The target is the plasmid stabilization protein from *Hymenobacter*, and its binding site poses a mixed chemical problem. A greasy strip of Leu14, Leu33, Ile37 and Val40 runs along its helices, continuing onto strand residues Ile4 and Phe6. Charged and polar groups crowd around that strip: acidic Asp12, Glu30, Asp34 and Asp41, basic Arg11, and His15, His18 and His44. A binder has to bury the strip while answering the charges at its rim.

Target sequence: MAKITFTLGARDDLHQLHEYLTQTSPAYAERLLDKIISRVDALHQFPQMGWTLPEAPGDQLLRELLEGSYRIIYEVLPNDRILILKIHHTSRPLPDLSQL

The starting binder is an 83-residue helical minibinder that meets this site with helices 1 and 3.

Starting binder sequence: RSLEEIIENAFVQLLEIARSLRKGKDKEELKKEVKEFIEYYEKFKKEAEKAGKKKDSKEAYKYFKEYLDLILILARALQKRIQ

Modelled complex:
């Protein structure tokens, strides 16, 4: 059974997303974050369901899921571990993934 | 136990509850689990507020409170789904 962990960066992304959206709609912000959690939960059953991402050598280790306009970038690690690395709005330039 | 470990464990527990709901675990057990989760982290939040009143803990409390608030928001959203 996969153990899913959010990095500090991914938790910061969730925090910033909530802060941004709650200024307009606290209910929408809460619902979106809950949808992101539900999307991530699916990885417990299907760790490799996300698309692979093009990047530096080893790009088969990084994958993404979509929830609405948000990309959830994650890595499948040995010993049934999954690391959530980034939550990123599709309209923004993707950061350098080698830093993740 | 460090503040970072407390926050990390909270996210792990939230995902485990979400998984149990998806897999059809008994709703009354899930209601109890999420209620206990909320009570536990509300207690941490109150204790952190007391510690944050100390001068040399103020900045650590600010960051800790932000993540505890986020955790509790997610837990309450999950609680609504279990209902």
């Amino acid at each position: 059974m996969a153990k899913i962990t959010f990095t500090l960066g991914a938790r910061d992304d969730l925090h910033q997303l909530h802060e941004y959206l709650t200024q307009t709609s606290p209910a929408y912000a809460e619902r979106l974050l809950d949808k992101i959690i539900s999307r991530v939960d699916a990885l417990h059953q299907f760790p490799q369901m996300g698309w692979t991402l093009p990047e530096a050598p080893g790009d088969q280790l990084l994958r993404e899921l979509l929830e609405g306009s948000y990309r959830i970038i994650y890595e499948v690690l040995p010993n049934d571990r999954i690391l959530i690395l980034k939550i990123h709005h599709t309209s923004r330039p993707l950061p350098d993934l080698s830093q993740l | 136990r460090s503040l970072e470990e407390i926050i990390e464990n909270a996210f792990v527990q939230l995902l485990e509850i979400a998984r149990s709901l998806r897999k059809g675990k008994d709703k009354e057990e899930l209601k109890k689990e999420v209620k206990e989760f909320i009570e536990y982290y509300e207690k941490f939040k109150k204790e952190a507020e007391k510690a944050g009143k100390k001068k040399d803990s103020k900045e650590a409390y600010k960051y800790f409170k932000e993540y505890l608030d986020l955790i509790l928001i997610l837990a309450r959203a999950l609680q609504k789904r279990i209902q």

All structures and binding effects described here are computed predictions, not measurements. Each design applies its swaps to the parent, meaning the best-ranked binder so far.

## Design 1: E4D/A18V

Two swaps on binder helix 1 shorten an acid and enlarge a small residue. Together they are expected to hurt binding badly, so the parent stays. In the parent, Glu4 forms a salt bridge with target Arg11 and Ala18 packs against target Asp41. The new complex is not placed confidently, so neither new contact can be read, and the loss cannot be assigned to one swap.

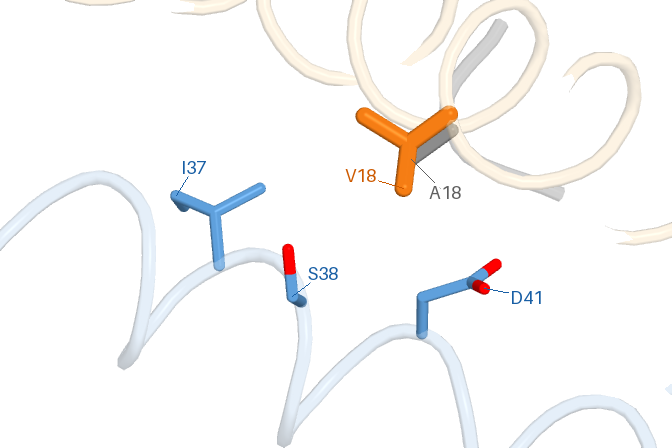
A18V beside target Ile37, Ser38 and Asp41, with the old side chain gray, the new one orange and target residues blue. Only one of the repeated predictions is pictured each time, with dashes for its possible hydrogen bonds; the text goes by what most predictions agree on, which may be fewer bonds.

## Design 2: R22S

This swap replaces a long, charged side chain on binder helix 1 with a short, neutral one. Predicted affinity decreases greatly, and the parent is kept. Arg22 makes a salt bridge to target Asp41, hydrogen-bonds to that residue's backbone and also reaches Gln45. The model with Ser22 has no reliable placement. The likely problem is that serine has no positive charge to offer Asp41.

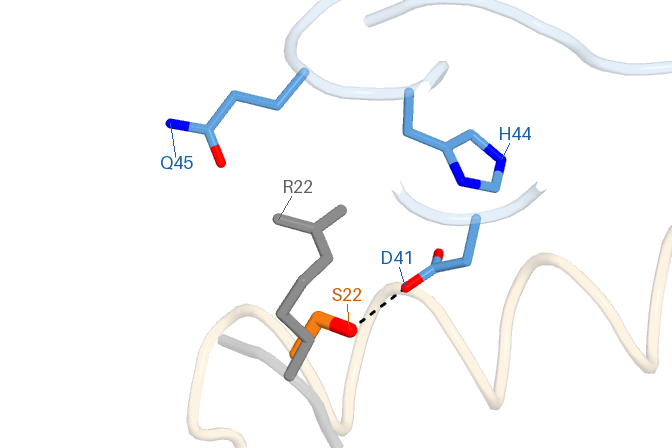
R22S beside target Asp41, His44 and Gln45.

## Design 3: Y67W

On binder helix 3, one aromatic residue replaces another, larger one. The swap is expected to hurt severely; the parent is unchanged. Tyr67 packs against target Arg11 and Asp12, but the pose with Trp67 is too uncertain to show what replaces those contacts. Tryptophan's extra bulk may be hard to fit here.

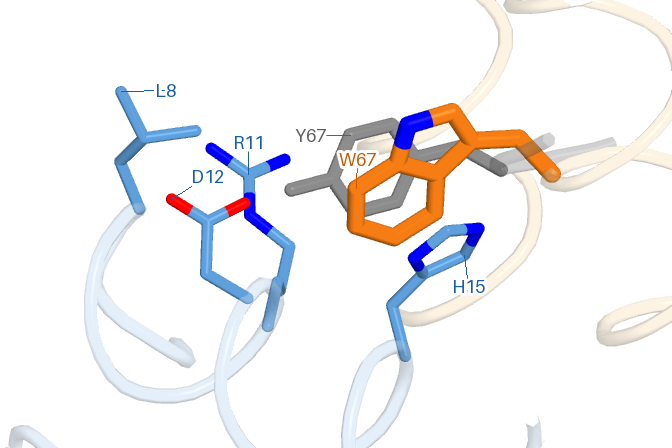
Y67W beside target Leu8, Arg11, Asp12 and His15.

## Design 4: L70M

Here a flexible nonpolar side chain replaces a branched one on binder helix 3. Predicted affinity decreases by a large margin, leaving the parent in place. Leu70 packs on target Leu14 and His15. The two side chains are similar in size and polarity, and without a confident pose for Met70 the contacts do not explain the drop.

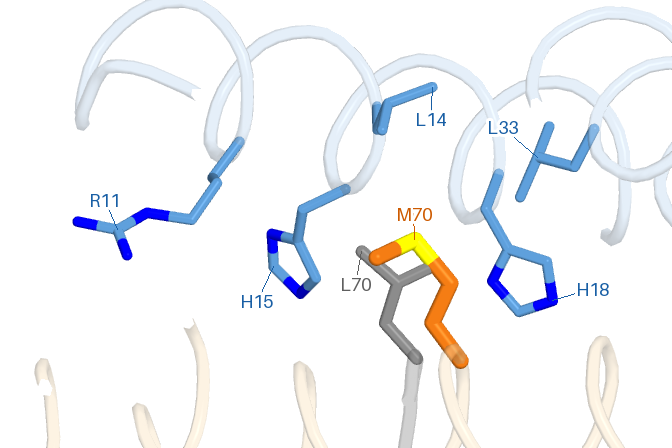
L70M beside target Arg11, Leu14, His15, His18 and Leu33.

## Design 5: K80T

Near the end of binder helix 3, a long basic residue gives way to a short neutral one. A large loss of affinity is predicted, and the parent remains. Lys80 forms a salt bridge with target Glu30. Thr80 cannot supply that charge, which probably contributes to the loss, although the new complex is not confidently modelled.

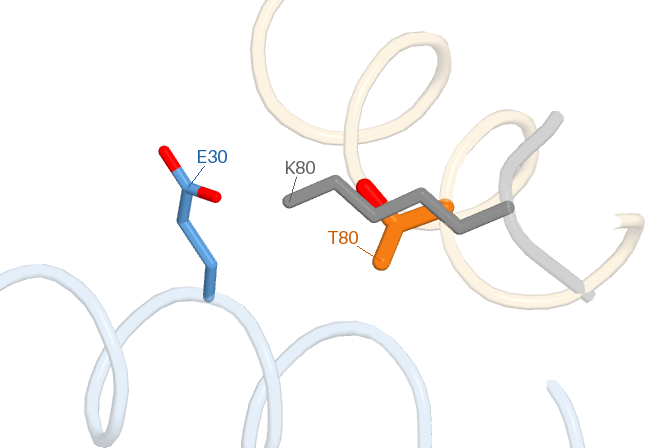
K80T beside target Glu30.

## Design 6: E66T/Y67W

Two neighboring swaps on binder helix 3 remove an acid and enlarge an aromatic ring. The pair is expected to hurt strongly, so the parent stands. Glu66 packs on target His15, while Tyr67 contacts Arg11 and Asp12. Y67W alone gives a similarly large loss, so this design says little about E66T itself, and its pose is again unreliable.

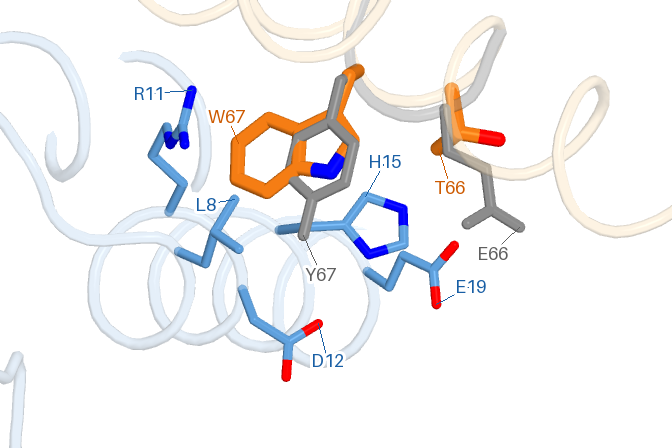
E66T and Y67W beside target Leu8, Arg11, Asp12, His15 and Glu19.

## Design 7: L78K

This swap puts a positive charge on binder helix 3 where a leucine barely reaches target Asp34. Predicted affinity increases greatly, and L78K becomes part of the parent. Lys78 packs on Asp34, forms a salt bridge with it and hydrogen-bonds to Ser38. Elsewhere, Leu70 gains contact with His18 while Ile73 loses it. The gain fits a basic side chain finding an acidic partner.

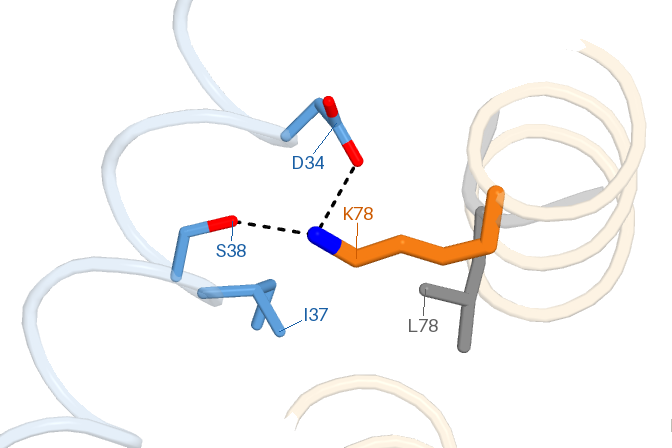
L78K beside target Asp34, Ile37 and Ser38.

## Design 8: L14D/A18R

Two swaps on binder helix 1 turn a greasy residue acidic and a small one long and basic. Their combined effect is a large predicted loss, and the parent is retained. Leu14 packs on target Ile37, and Ala18 on Asp41. An acid facing Ile37 is a plausible fault, but the swaps are not separated and the pose is not dependable.

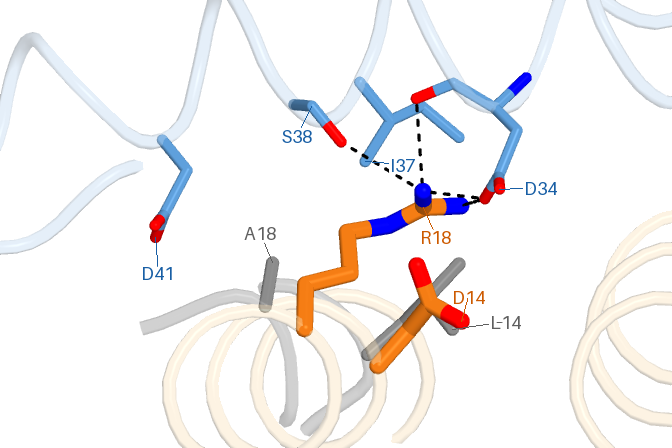
L14D and A18R beside target Asp34, Ile37, Ser38 and Asp41.

## Design 9: K23H

At the edge of the interface, on binder helix 1, histidine replaces lysine. The swap is expected to hurt, though not drastically, and the parent does not change. Lys23 only grazes target Met1, and His23 holds no stable contact with the target. So slight a change in contact does not explain the decrease.

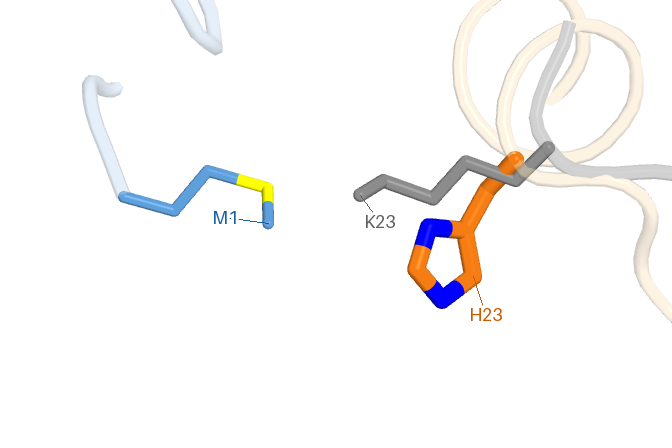
K23H beside target Met1.

## Design 10: I7W/I73S

One swap enlarges a nonpolar residue on binder helix 1; the other makes a nonpolar position on helix 3 small and polar. Predicted affinity decreases greatly, and neither swap is carried forward. In the parent, Ile7 packs on target Arg11 and Ile73 on Glu30. The model is too uncertain to show the new contacts, and the two effects cannot be told apart.

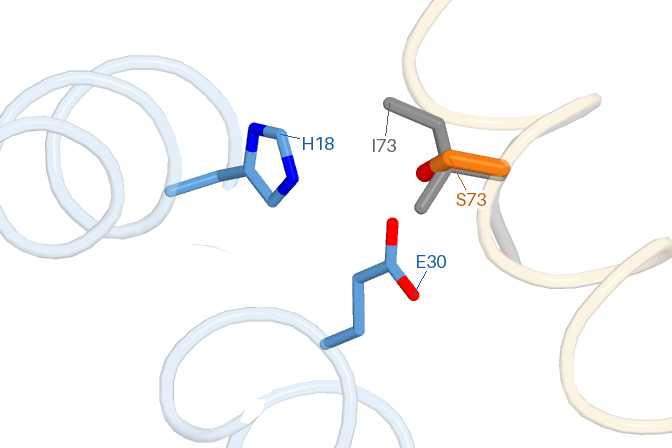
I73S beside target His18 and Glu30.

## Design 11: E16G

This swap strips the side chain from an acidic position on binder helix 1. It is expected to hurt clearly, so the parent is kept. Glu16 makes only marginal contact with target His44, and Gly16 makes no lasting one. Losing a negative charge near a histidine may matter, but the contact is too slight to settle the point.

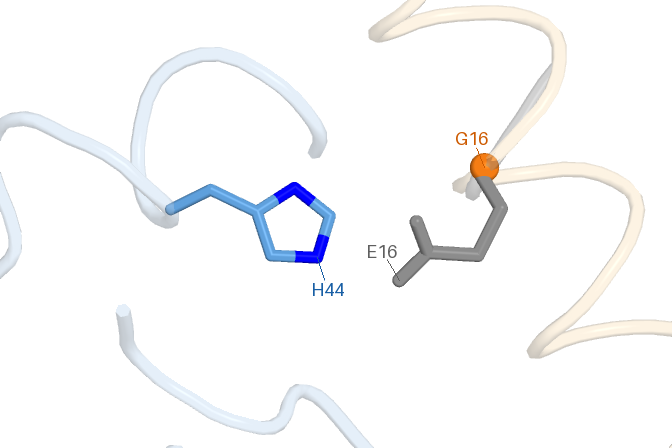
E16G beside target His44.

## Design 12: L70R

A long, positively charged side chain replaces leucine on binder helix 3. The predicted loss is large, and the parent keeps Leu70. That leucine packs on target Leu14, His15 and His18. Arginine brings a charge to a contact that includes greasy Leu14, a likely mismatch, though the new pose is not confident.

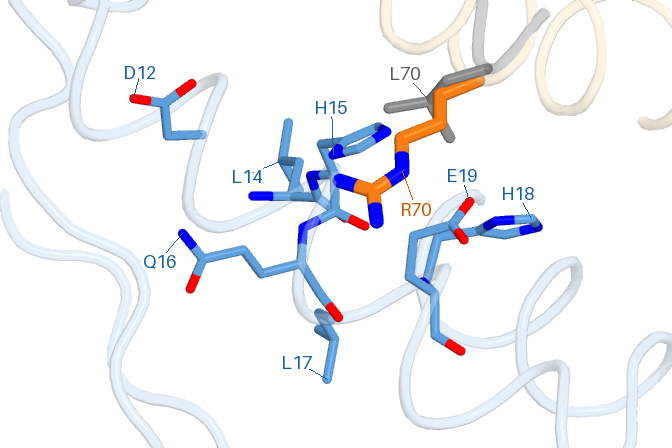
L70R, laid onto the earlier design's pose, beside target Asp12, Leu14, His15, Gln16, Leu17, His18 and Glu19.

## Design 13: Y67I

A smaller, purely nonpolar side chain takes the place of tyrosine on binder helix 3. Predicted affinity increases, and Y67I joins the parent. This happens even though Tyr67's hydrogen bonds to target Asp12 and to the backbone of Arg11 and Asp12 disappear. Ile67 keeps the packing on His15, and Leu70 gains contact with Leu33. Perhaps the smaller residue fits better; the contact count alone would not suggest a gain.

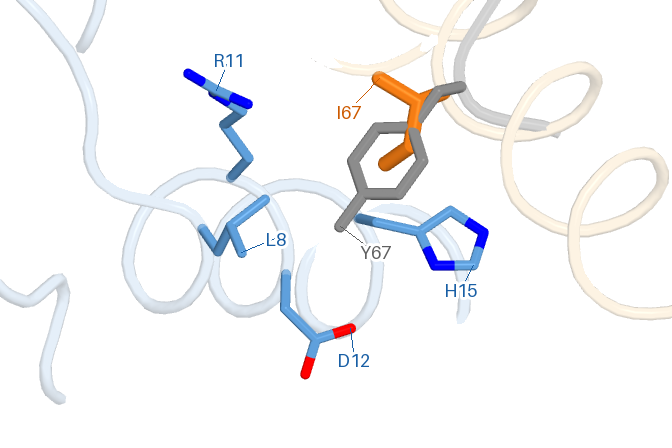
Y67I beside target Leu8, Arg11, Asp12 and His15.

## Design 14: E66H

Histidine replaces an acid on binder helix 3. The swap is expected to hurt, and the parent stays as it is. Glu66 both packs on and hydrogen-bonds to target His15; His66 keeps only the packing. The backbone hydrogen bond from binder Arg19 to Asp41 also goes, as does Phe11's contact with Leu14. Losing the acid's negative charge beside His15 may be part of the cause.

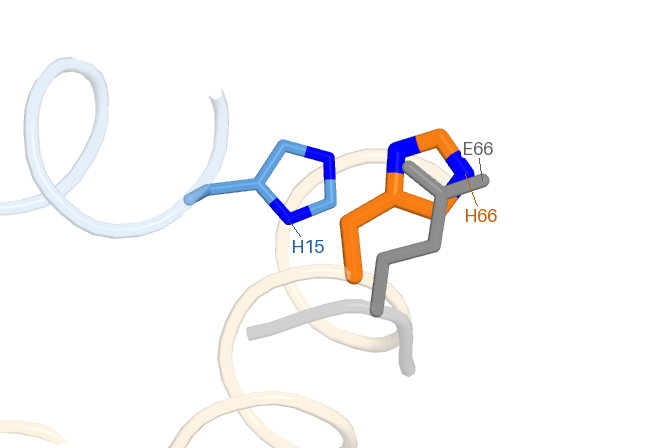
E66H beside target His15.

## Design 15: E4D/L70M

One swap shortens an acid on binder helix 1, and the other exchanges leucine for methionine on helix 3. Together they raise predicted affinity, and both enter the parent. Asp4 keeps the salt bridge to target Arg11. Met70 still packs on Leu14, His18 and Leu33 but gives up His15, which binder Tyr63 now contacts. L70M alone was unfavorable in the starting binder, so its effect seems to depend on its surroundings; the credit here cannot be divided.

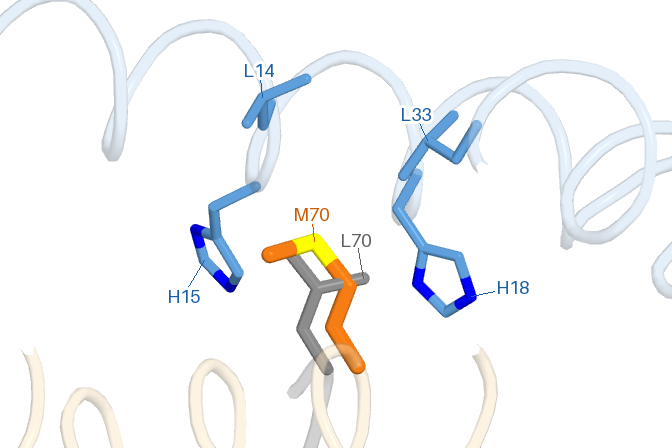
L70M beside target Leu14, His15, His18 and Leu33.

## Design 16: I67Y

This swap restores tyrosine at position 67 of binder helix 3. Predicted affinity decreases greatly, and Ile67 remains in the parent. Tyr67 recovers its hydrogen bonds to the backbone of target Arg11 and Asp12. In exchange, Tyr63 loses its hydrogen bond to Asp12 and Leu74 its packing on Ile37. The bulkier, more polar ring may disturb its neighbors more than its own bonds repay.

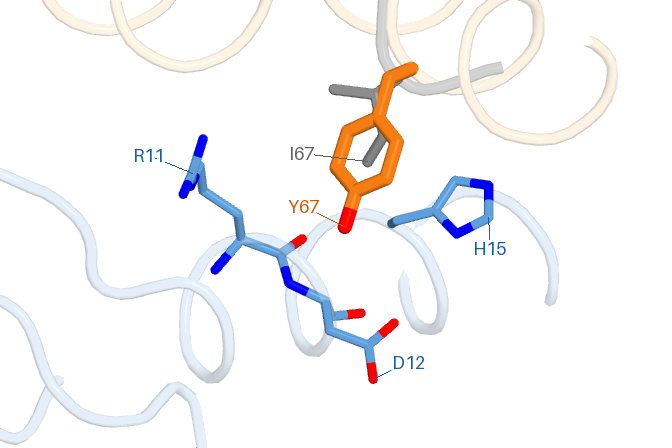
I67Y beside target Arg11, Asp12 and His15.

## Design 17: R22I

A nonpolar side chain replaces arginine on binder helix 1. The swap is expected to hurt badly, so the parent keeps Arg22. That arginine pairs with target Asp41 and hydrogen-bonds to Gln45. Isoleucine is bulkier than the serine tried earlier but equally uncharged, which again points to the missing positive charge. The new pose is not confident.

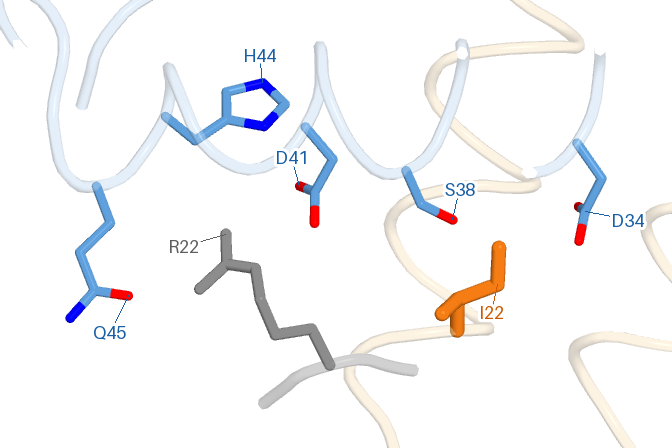
R22I, laid onto the earlier design's pose, beside target Asp34, Ser38, Asp41, His44 and Gln45.

## Design 18: E8N

This swap neutralizes an acid on binder helix 1 at similar size. A large drop in affinity is predicted, and the parent is unchanged. Both Glu8 and Asn8 touch target Thr5 and Arg11 only lightly. Farther along the helix, Arg22 loses its hydrogen bond to Gln45, and Arg19 its backbone hydrogen bond to Asp41. Removing a negative charge near Arg11 is one possible reason.

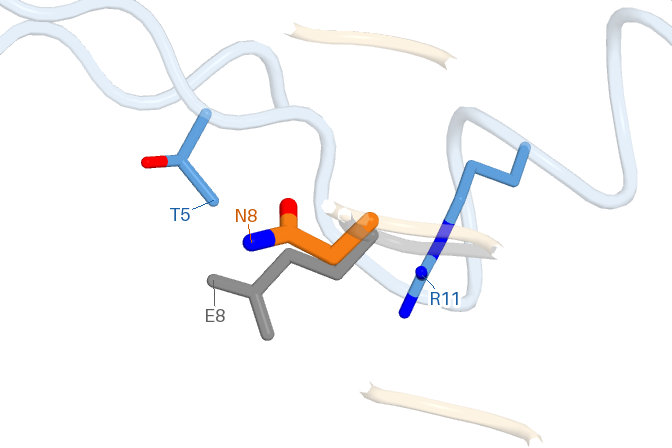
E8N beside target Thr5 and Arg11.

## Design 19: E8Q

Glutamine keeps the length of Glu8 but not its charge. It too is expected to hurt severely, and the parent stands. Gln8 actually packs better on target Thr5, and Arg19 gains a salt bridge to Asp41. Even so, Arg22's bond to Gln45 and Arg19's backbone bond to Asp41 are lost. As with asparagine, the missing negative charge near Arg11 is a reasonable suspect.

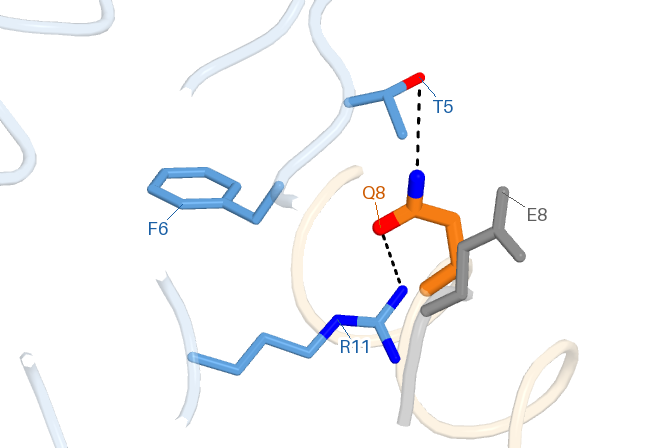
E8Q beside target Thr5, Phe6 and Arg11.

## The best design

The best-ranked binder carries E4D/Y67I/L70M/L78K, and its predicted affinity is far above that of the starting binder.

Final binder sequence: RSLDEIIENAFVQLLEIARSLRKGKDKEELKKEVKEFIEYYEKFKKEAEKAGKKKDSKEAYKYFKEILDMILILARAKQKRIQ

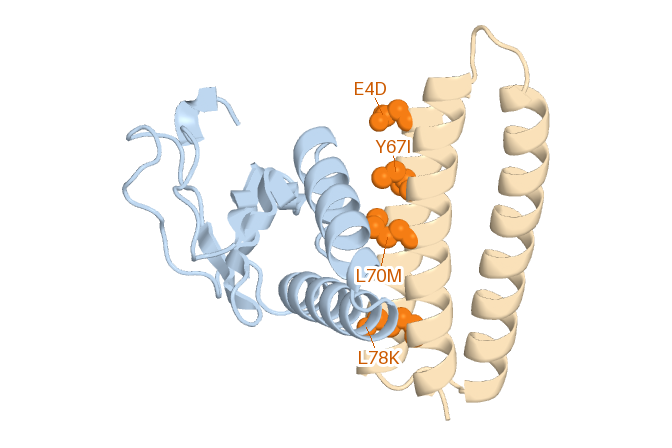
The whole final complex, with the target pale blue, the binder pale orange and the changed side chains as orange spheres.

## What this target wants from a binder

The predictions favor a greasy core with charges matched around it. On binder helix 1, Phe11, Leu14 and Leu15 cover target Phe6, Leu14, Ile37 and Val40; on helix 3, Met70 and Leu74 cover Leu14, Leu33 and Ile37. Position 70 should stay nonpolar: arginine is unfavorable, while methionine fails alone in the starting binder but succeeds later alongside E4D.

Around that core, basic side chains suit the acidic rim. Lys78 answers Asp34, and Arg22 answers Asp41, where neither serine nor isoleucine substitutes. Lys80 pairs with Glu30, though only threonine tests it. Acids suit the other side: Glu8 near Arg11, where both neutral replacements lose, and Glu66 at His15, despite sitting close to the like-charged target Glu19. Asp4 keeps the pairing with Arg11.

Position 67 favors isoleucine over tyrosine in both backgrounds tested, and tryptophan also does poorly in the starting binder. More hydrogen bonds there do not mean a better prediction.

Avoid removing charges that have partners, or placing charge against the greasy strip. Caution is also sensible at positions 7, 14, 18 and 73, whose unfavorable swaps were tested only in pairs. Even Lys23 and Glu16, at the margins, are best left alone, for reasons the contacts do not make clear.